Target, the HTH domain protein of the M protein trans-acting positive regulator (MGA) from Streptococcus ictaluri: MKIDHLMTKDRSAQYQMMRSLHKVKNGLALKDLMTQLKLSKVTLIKYIDQLNHLFKDKEIVACLSSDEDSLYLEMSTYLSWTSIQSLLLEDSLSYQNE

Starting antibody Fv: VH: DVQLQESGPSLVKPSQTLSLTCSVTGDSISSDSWSWIRKFPGNRLEYMGYVYSSGSTYYNPSLKSRISITRDTSKNQYYLDLNSVTTEDTATYYCANLYNDYWGQGTLVTVSA VL: DIVLTQSPATLSVTPGNSVSLSCRASQSVLDHVHWYQQKSHESPRLLIKYAWYLESGIPSRFRGRGRGTRFRLSINSVETEDFGMYFCQQDFRFPYTFGGGTKLEIK

Co-folded model of the target and the binder:
């Protein structure tokens, strides 16, 4: 069973955002993320805000930022992808709805 | 609709403890972060601290020996205690959830002999 | 602590004119600066998240820009309901901090 089947729809999209950003060195264009994930800009900003809030609240050394055109993920070199994955799964299992 | 409402004394004497309650309706304080923020005369805002969903608390270092933030999730309330107040603690105190842009109306607390 | 310095302290403007408010951080906060408005006898209200993004329900005459240490809030064609205090706030590093504010007043 794939891990993303255990997540809410919003968390699954956020997981895919994080996975795509984690794989790249120099960020991703906001419009490319919107196309890939089939999201409006409003929804994308909402997801960015939710993720940054989650990281701060869970004391995860990671953040998302943008420069108008592109979105960037900054993570501690000691933070594993598995930790991010577990975090997103944990919150999803706590909610029936968003 | 979500509402936050501060309650507590409007006048506190120096050296006493300032104690405030934030009552929250329309959303649960068991998730997210719930903050205390104050506005001094002259419009300067200070972020005092917050309680997180885990129950963990985070305090502005300028206040850490004097401040305590607690909650009672069964009453859906969270609290501010600020010890050993001086006249410099005179301010309007807000409870807030900055993630959702929820704010109480604010309560003016005057510290005076 | 990260210090946010707002300028000018007071900005007098005739309704219909445009203004720009400045916020400078003592160290980089990336795009993690948010703008609040506070009118007399009201609680603060969020206008802009992450330097750029207009909060739901905020008029499009408000616009934010910035990254790193320098941030601006612009208001195109100021309306009478826009007068009041404006604060920038950073949540990049705890303790979170506010700027000293800019008072926007009628000329």
């Amino acid at each position: 069973m794939k891990i993303d089947h255990l997540m809410t729809k919003d968390r699954s999209a956020q997981y895919q955002m994080m996975r795509s950003l984690h794989k790249v060195k120099n960020g991703l264009a906001l419009k490319d993320l919107m196309t890939q994930l089939k999201l409006s800009k409003v929804t994308l900003i909402k997801y960015i805000d939710q993720l940054n809030h989650l990281f701060k609240d869970k004391e995860i050394v990671a953040c998302l930022s943008s420069d108008e055109d592109s979105l960037y993920l900054e993570m501690s070199t000691y933070l594993s992808w598995t930790s991010i994955q577990s975090l997103l799964l944990e919150d999803s299992l706590s909610y029936q709805n968003e | 609709d979500v509402q936050l409402q501060e309650s507590g004394p409007s006048l506190v004497k120096p050296s006493q403890t300032l104690s405030l309650t934030c009552s929250v309706t329309g959303d649960s304080i068991s998730s997210d972060s719930w903050s205390w923020i104050r506005k001094f005369p002259g419009n300067r805002l200070e972020y005092m601290g917050y309680v997180y969903s885990s129950g963990s608390t985070y305090y502005n270092p300028s206040l850490k020996s004097r401040i305590s933030i607690t909650r009672d999730t069964s009453k859906n309330q969270y609290y501010l205690d600020l010890n050993s107040v001086t006249t410099e603690d005179t301010a309007t105190y807000y409870c807030a959830n900055l993630y959702n842009d929820y704010w109480g109306q604010g309560t003016l607390v005057t510290v005076s002999a | 602590d990260i210090v946010l310095t707002q300028s000018p302290a007071t900005l007098s403007v005739t309704p219909g004119n445009s203004v720009s408010l400045s916020c400078r951080a003592s160290q980089s906060v990336l795009d993690h600066v948010h703008w609040y408005q506070q009118k007399s006898h009201e609680s603060p209200r969020l206008l802009i998240k992450y330097a750029w993004y207009l909060e739901s329900g905020i008029p499009s005459r408000f616009r934010g820009r910035g990254r790193g240490t320098r941030f601006r809030l612009s208001i195109n064609s100021v309306e009478t309901e826009d007068f009041g205090m404006y604060f920038c706030q950073q949540d990049f590093r705890f303790p979170y901090t506010f700027g000293g504010g800019t008072k926007l007043e009628i000329k």

The site combined a helical face, running from Lys41 to Lys58, with a strand at Cys63 to Ser66 and neighboring loops. The heavy chain (HC) lay against the region of His53, Asp57 and Glu59, while the light chain (LC) covered Ile45, Asp49 and the strand. Binder residues are marked HC or LC and numbered sequentially along each chain; unmarked residues are the target's.

All structures and binding effects described here came from computational prediction, not from laboratory tests. Each candidate was built on, and compared with, the template, meaning the best design up to that point.

The first candidate changed LC Leu30 to His in CDR-L1, where the leucine had rested against Ser65. Predicted binding was severely impaired. No reliable pose emerged, so the histidine's contacts were unknown. A polar ring may have been a poor substitute for aliphatic packing beside the strand.

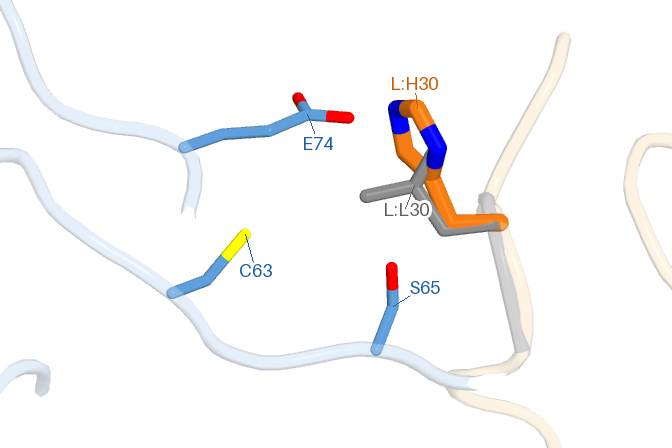
LC Leu30 to His, overlaid on the template's pose near Cys63, Ser65 and Glu74, with the old side chain gray, the new one orange and target residues blue. Only one of the repeated predictions is pictured each time, with dashes for its possible hydrogen bonds; the description keeps to bonds found in a majority of the models.

Next came LC Asp31 to Tyr. The aspartate had packed against Ser65 and hydrogen bonded to both the side chain and backbone of Ser66. The model judged this variant highly detrimental and could not place it with confidence. A bulky ring probably did not fit where a short polar group had approached the strand's backbone.

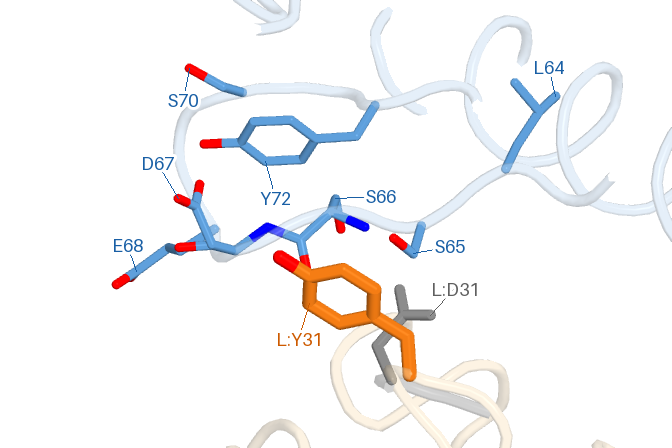
LC Asp31 to Tyr, overlaid on the template's pose beside Leu64 through Glu68.

In CDR-L3, LC Asp91 to Glu lengthened a side chain that had only grazed Lys56. The complex was expected to be about as stable as before, and the template stayed. The glutamate packed and hydrogen bonded with His53, and its backbone bonded to Lys56, but its charge came close to that of Asp49. Elsewhere, LC Arg65 gained a salt bridge to Glu68, HC Tyr58 switched its bond from Glu59 to the Asp57 backbone, and HC Tyr99 left Asp49. Gains and costs apparently canceled.

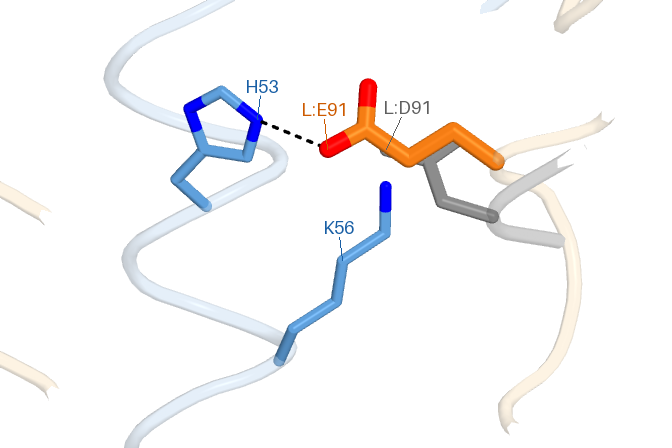
LC Asp91 to Glu, with His53 and Lys56.

LC Phe94 to Leu, in the same loop, replaced a ring with no steady target contact. It shifted predicted binding favorably and became the template. The leucine only brushed Lys56, but HC Tyr50 gained packing and a hydrogen bond with Asp57, and HC Tyr52 reached Leu54. HC Tyr58 lost its bond to Glu59, and HC Tyr99 its contact with Asp49. The benefit was probably indirect, with the smaller side chain letting CDR-H2 settle differently.

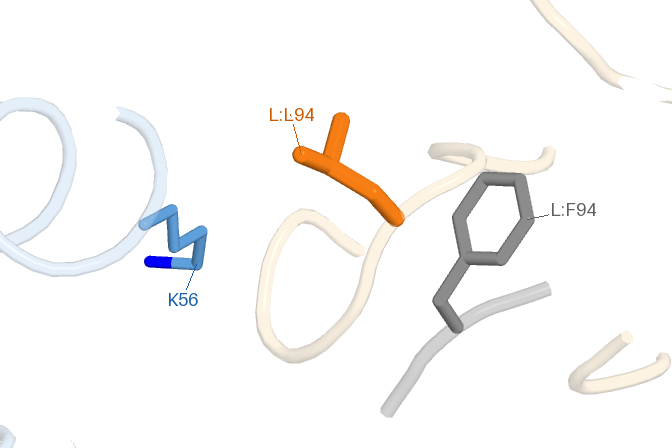
LC Phe94 to Leu, with Lys56.

The following candidate paired LC Lys49 to Tyr with LC Tyr50 to Arg. The framework lysine had formed a salt bridge with Asp49, while the CDR-L2 tyrosine had packed against Ile45, Ile48 and Asp49 and hydrogen bonded to Asp49 and Asn52. Computed binding was far down on the template, with no dependable pose. The arginine kept a positive charge nearby but apparently could not replace the original pairing. Neither mutation could be blamed individually.

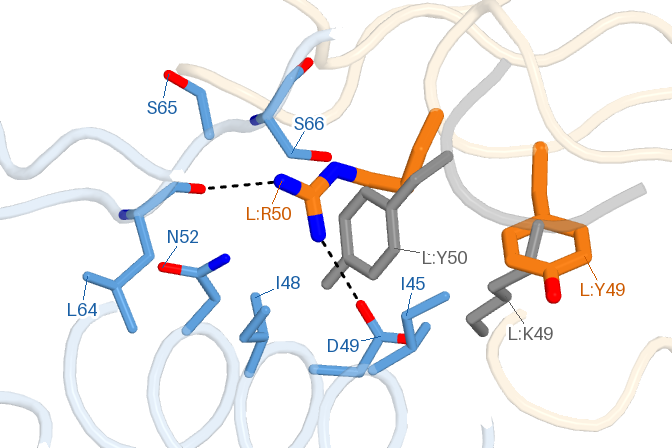
LC Lys49 to Tyr and LC Tyr50 to Arg, with Ile45, Ile48, Asp49 and Asn52.

HC Gly55 to Tyr added a side chain in CDR-H2, where the glycine had made only glancing contact with Glu98. In the predictions it underperformed the template by a wide margin and found no convincing pose. So faint a contact did not explain the loss; the loop may have needed glycine's backbone freedom.

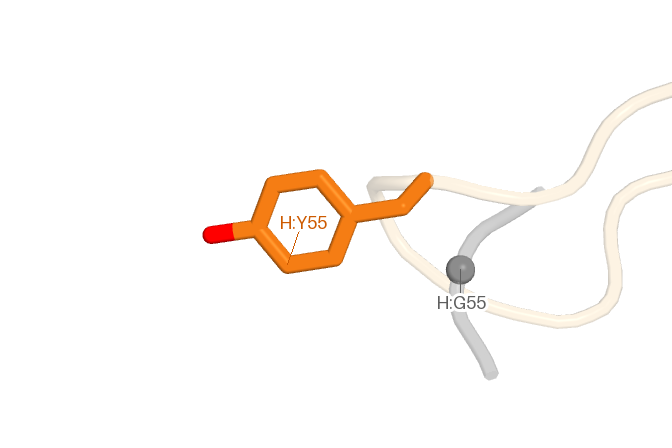
HC Gly55 to Tyr, overlaid on the template's pose, with no target residue close enough to show.

Beside it, HC Ser56 to Val replaced a residue that had hydrogen bonded to Asp57. Modeled binding was greatly impaired. The valine made no steady contact, the pose shifted, and the links from HC Tyr50 to Asp57 and HC Tyr52 to Leu54 disappeared. Valine has no hydroxyl to offer a carboxylate, and losing that bond plausibly loosened the surrounding patch.

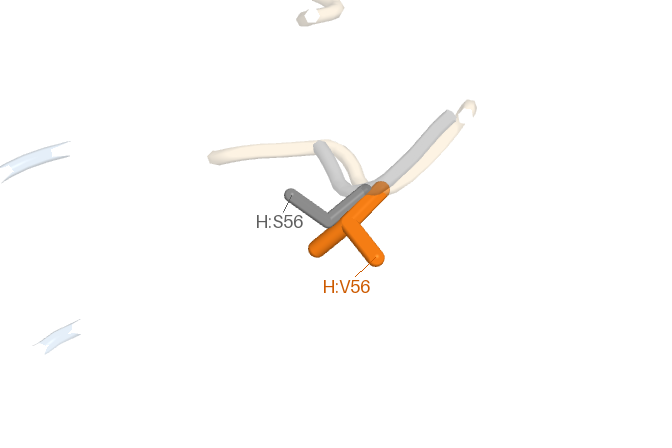
HC Ser56 to Val, with the earlier binder overlaid on the new pose and no target residue close enough to show.

Another candidate combined LC Tyr53 to Val with LC Arg93 to Phe. The tyrosine had packed against the target's Leu30, Lys41 and Ile45 and bonded to Ser66 and the Glu68 backbone; the arginine had just skimmed Lys56. The pair was predicted to be beneficial and was carried forward. The valine touched only Ile45, and the phenylalanine had no steady partner. In a shifted pose, HC Asp32 bonded to His53 and HC Ser33 to Asp57, although HC Asp32 also approached the like charge of Asp57. The links from HC Tyr50 to Asp57 and HC Tyr52 to Leu54 were lost. Less bulk near Ile45 or less positive charge near Lys56 might have allowed this reseating, but the two were not separated.

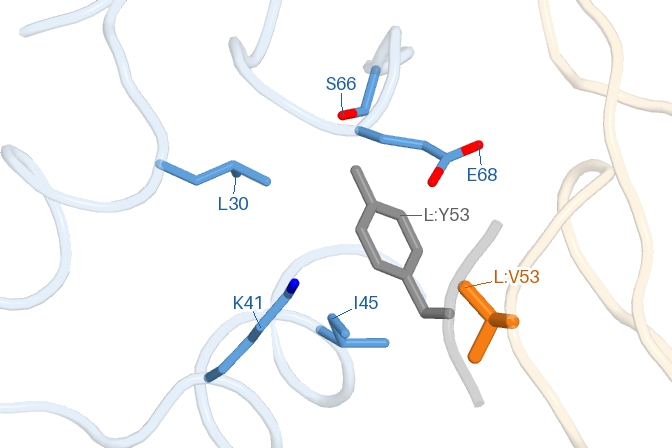
LC Tyr53 to Val, with the target's Leu30, Lys41, Ile45, Ser66 and Glu68.

HC Ser31 to Asn in CDR-H1 came together with LC Glu55 to Gln in CDR-L2. Neither original residue had touched the target consistently. With both mutations the complex was expected to be more stable, and this became the template. The new residues made no steady contacts either, leaving the gain unexplained and its source unassigned.

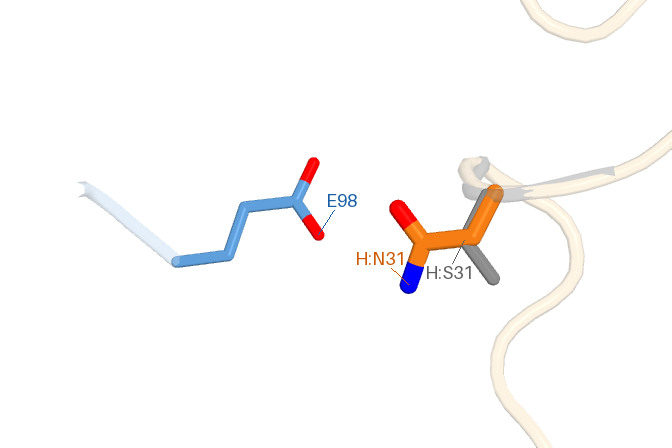
HC Ser31 to Asn, with Glu98.

LC His32 to Thr was then paired with LC Lys49 to Tyr. The histidine had packed against Cys63 and bonded to the Leu64 backbone, and the lysine still bridged to Asp49. Together the mutations moved predicted binding sharply in the unfavorable direction, and the pose was unresolved. Threonine may have been too short to reach the strand, and tyrosine could not form the salt bridge. Either could have been responsible.

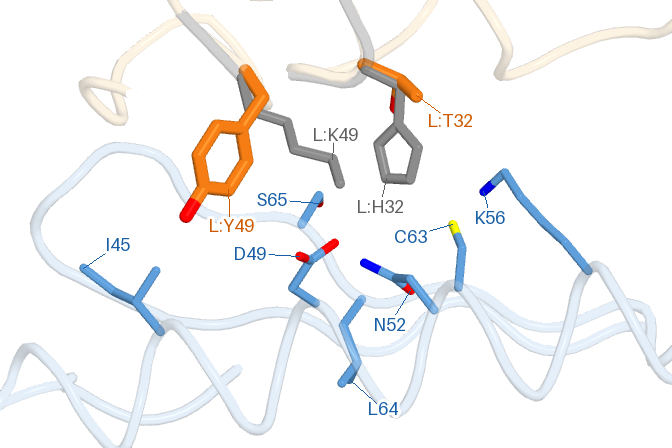
LC His32 to Thr and LC Lys49 to Tyr, overlaid on the template's pose near Asp49, Cys63 and Leu64.

The next pair was LC Tyr50 to Phe and LC Asp91 to Tyr. The original tyrosine had packed and hydrogen bonded with Asp49, and the aspartate had leaned on Lys56. Computed binding fell far below the template's. The phenylalanine packed against Asp49 and Asn52 without a hydrogen bond, while the new tyrosine packed on Lys56 and bonded to it through its backbone. Lost elsewhere were the backbone bond from HC Ser53 to Asp57, the bond from LC Arg67 to Ser66, and LC Phe92's contact with Cys63. The missing hydroxyl, or added bulk and lost charge beside Lys56, could have accounted for this.

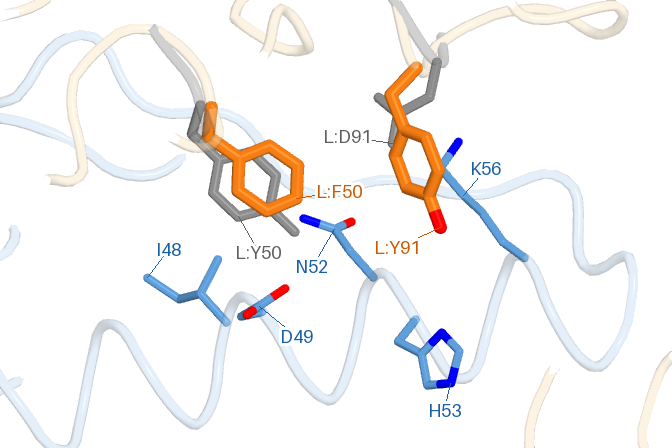
LC Tyr50 to Phe and LC Asp91 to Tyr, with Asp49, Asn52, His53 and Lys56.

LC Asp31 to Ser altered the residue that packed against Ser65 and bonded to the Ser66 backbone. It was predicted to underperform the template. The serine kept that backbone bond and added one to Ser65, but LC Arg67 lost its contacts with Ser66 and Asp67, which LC Trp52 took up. A small polar residue thus preserved a pose where tyrosine had not, though the carboxylate may also have helped position the arginine.

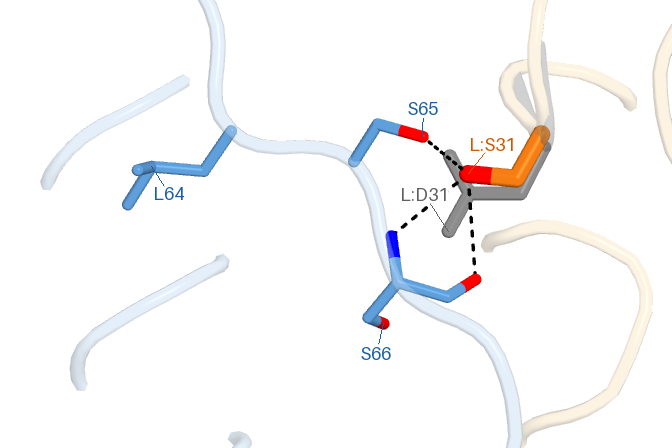
LC Asp31 to Ser, with Leu64, Ser65 and Ser66.

HC Asn31 to Arg revisited a position without steady target contacts. Predicted binding was preserved, and the template kept its asparagine. The arginine found no lasting partner either, suggesting a tolerant position at the interface's edge.

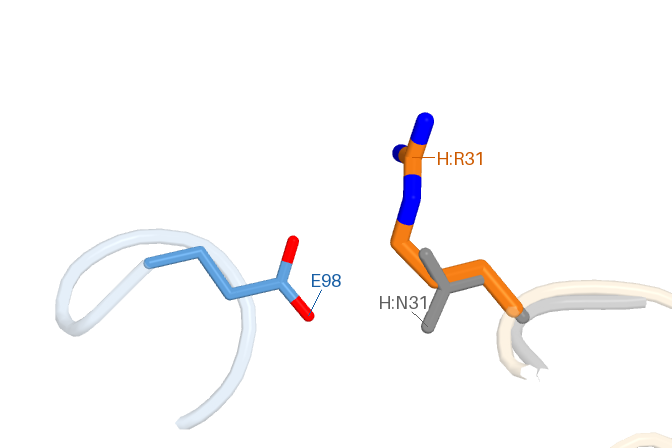
HC Asn31 to Arg, with Glu98.

HC Tyr99 to His in CDR-H3 was combined with LC Asp31 to Tyr. The original tyrosine had packed against Asp49 and His53, and the aspartate had held Ser65 and Ser66. The computed verdict was strongly detrimental, with no trustworthy pose. Since LC Asp31 to Tyr had done the same alone, little could be inferred about the histidine.

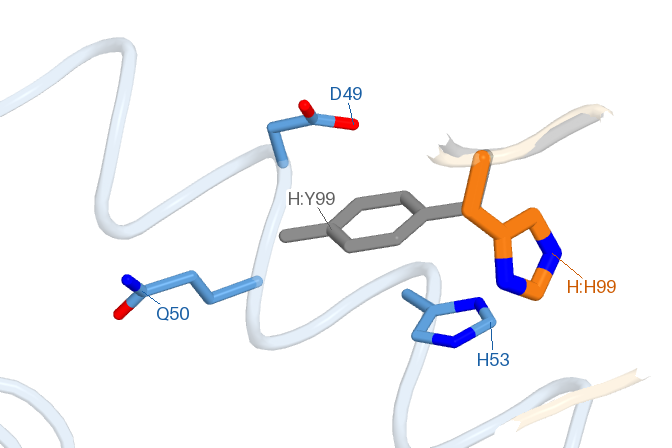
HC Tyr99 to His, overlaid on the template's pose near Asp49, Gln50 and His53.

LC Tyr50 to Leu replaced the ring that packed and hydrogen bonded with Asp49. The complex was expected to be much less stable, and no pose could be assigned confidently. Leucine offers neither a flat ring nor a hydroxyl. Together with the arginine and phenylalanine candidates, this suggested that both features mattered, although only leucine was tried alone.

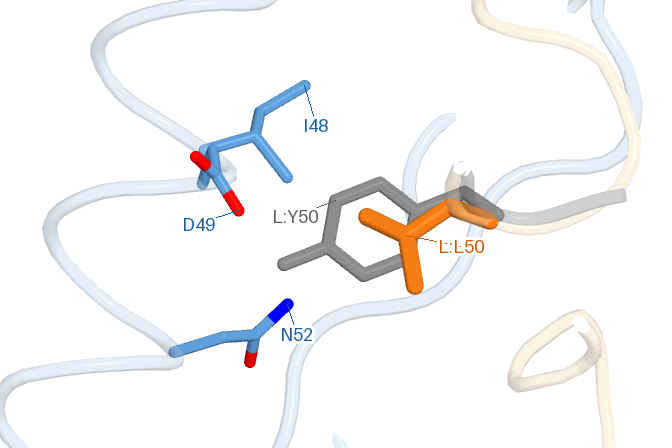
LC Tyr50 to Leu, with Ile48, Asp49 and Asn52.

The best design carried HC Ser31 to Asn, LC Tyr53 to Val, LC Glu55 to Gln, LC Arg93 to Phe and LC Phe94 to Leu. Its predicted binding was far better than the start's, with a confidently modeled interface.

Final Fv: VH: DVQLQESGPSLVKPSQTLSLTCSVTGDSISNDSWSWIRKFPGNRLEYMGYVYSSGSTYYNPSLKSRISITRDTSKNQYYLDLNSVTTEDTATYYCANLYNDYWGQGTLVTVSA VL: DIVLTQSPATLSVTPGNSVSLSCRASQSVLDHVHWYQQKSHESPRLLIKYAWVLQSGIPSRFRGRGRGTRFRLSINSVETEDFGMYFCQQDFFLPYTFGGGTKLEIK

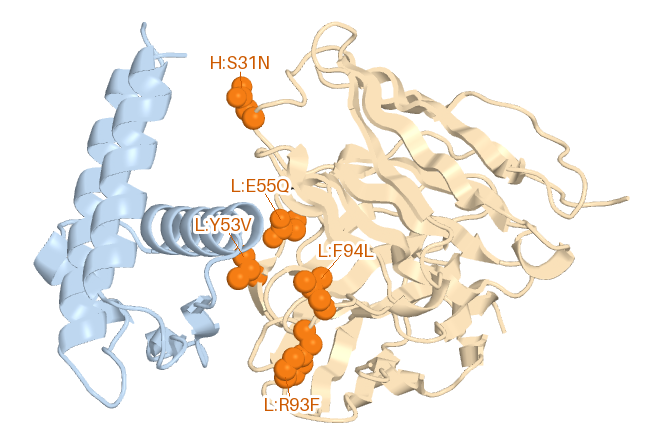
The final complex, with the target pale blue, the binder pale orange and the mutated side chains as orange spheres.

Overall, the predictions favored holding three patches. At Asp49, they preferred the hydroxyl-bearing ring of LC Tyr50, supported by the positive charge of LC Lys49 and packing from HC Tyr99, though those two were never mutated alone. Along Cys63 to Ser66, they favored aliphatic LC Leu30, short acidic LC Asp31, and backbone hydrogen bonds from LC His32 and LC Arg67. Around His53 and Asp57, the best model used small polar groups from HC Asp32, HC Ser33 and HC Ser53, with HC Tyr52 packed alongside.

Predicted gains came from the margins: leucine at LC 94, valine at LC 53 together with phenylalanine at LC 93, and the paired amides at HC 31 and LC 55. The predictions argued against larger or more polar rings at LC 30 and LC 31, tyrosine in place of HC Gly55, valine in place of HC Ser56, and giving up the hydrogen bond and salt bridge to Asp49.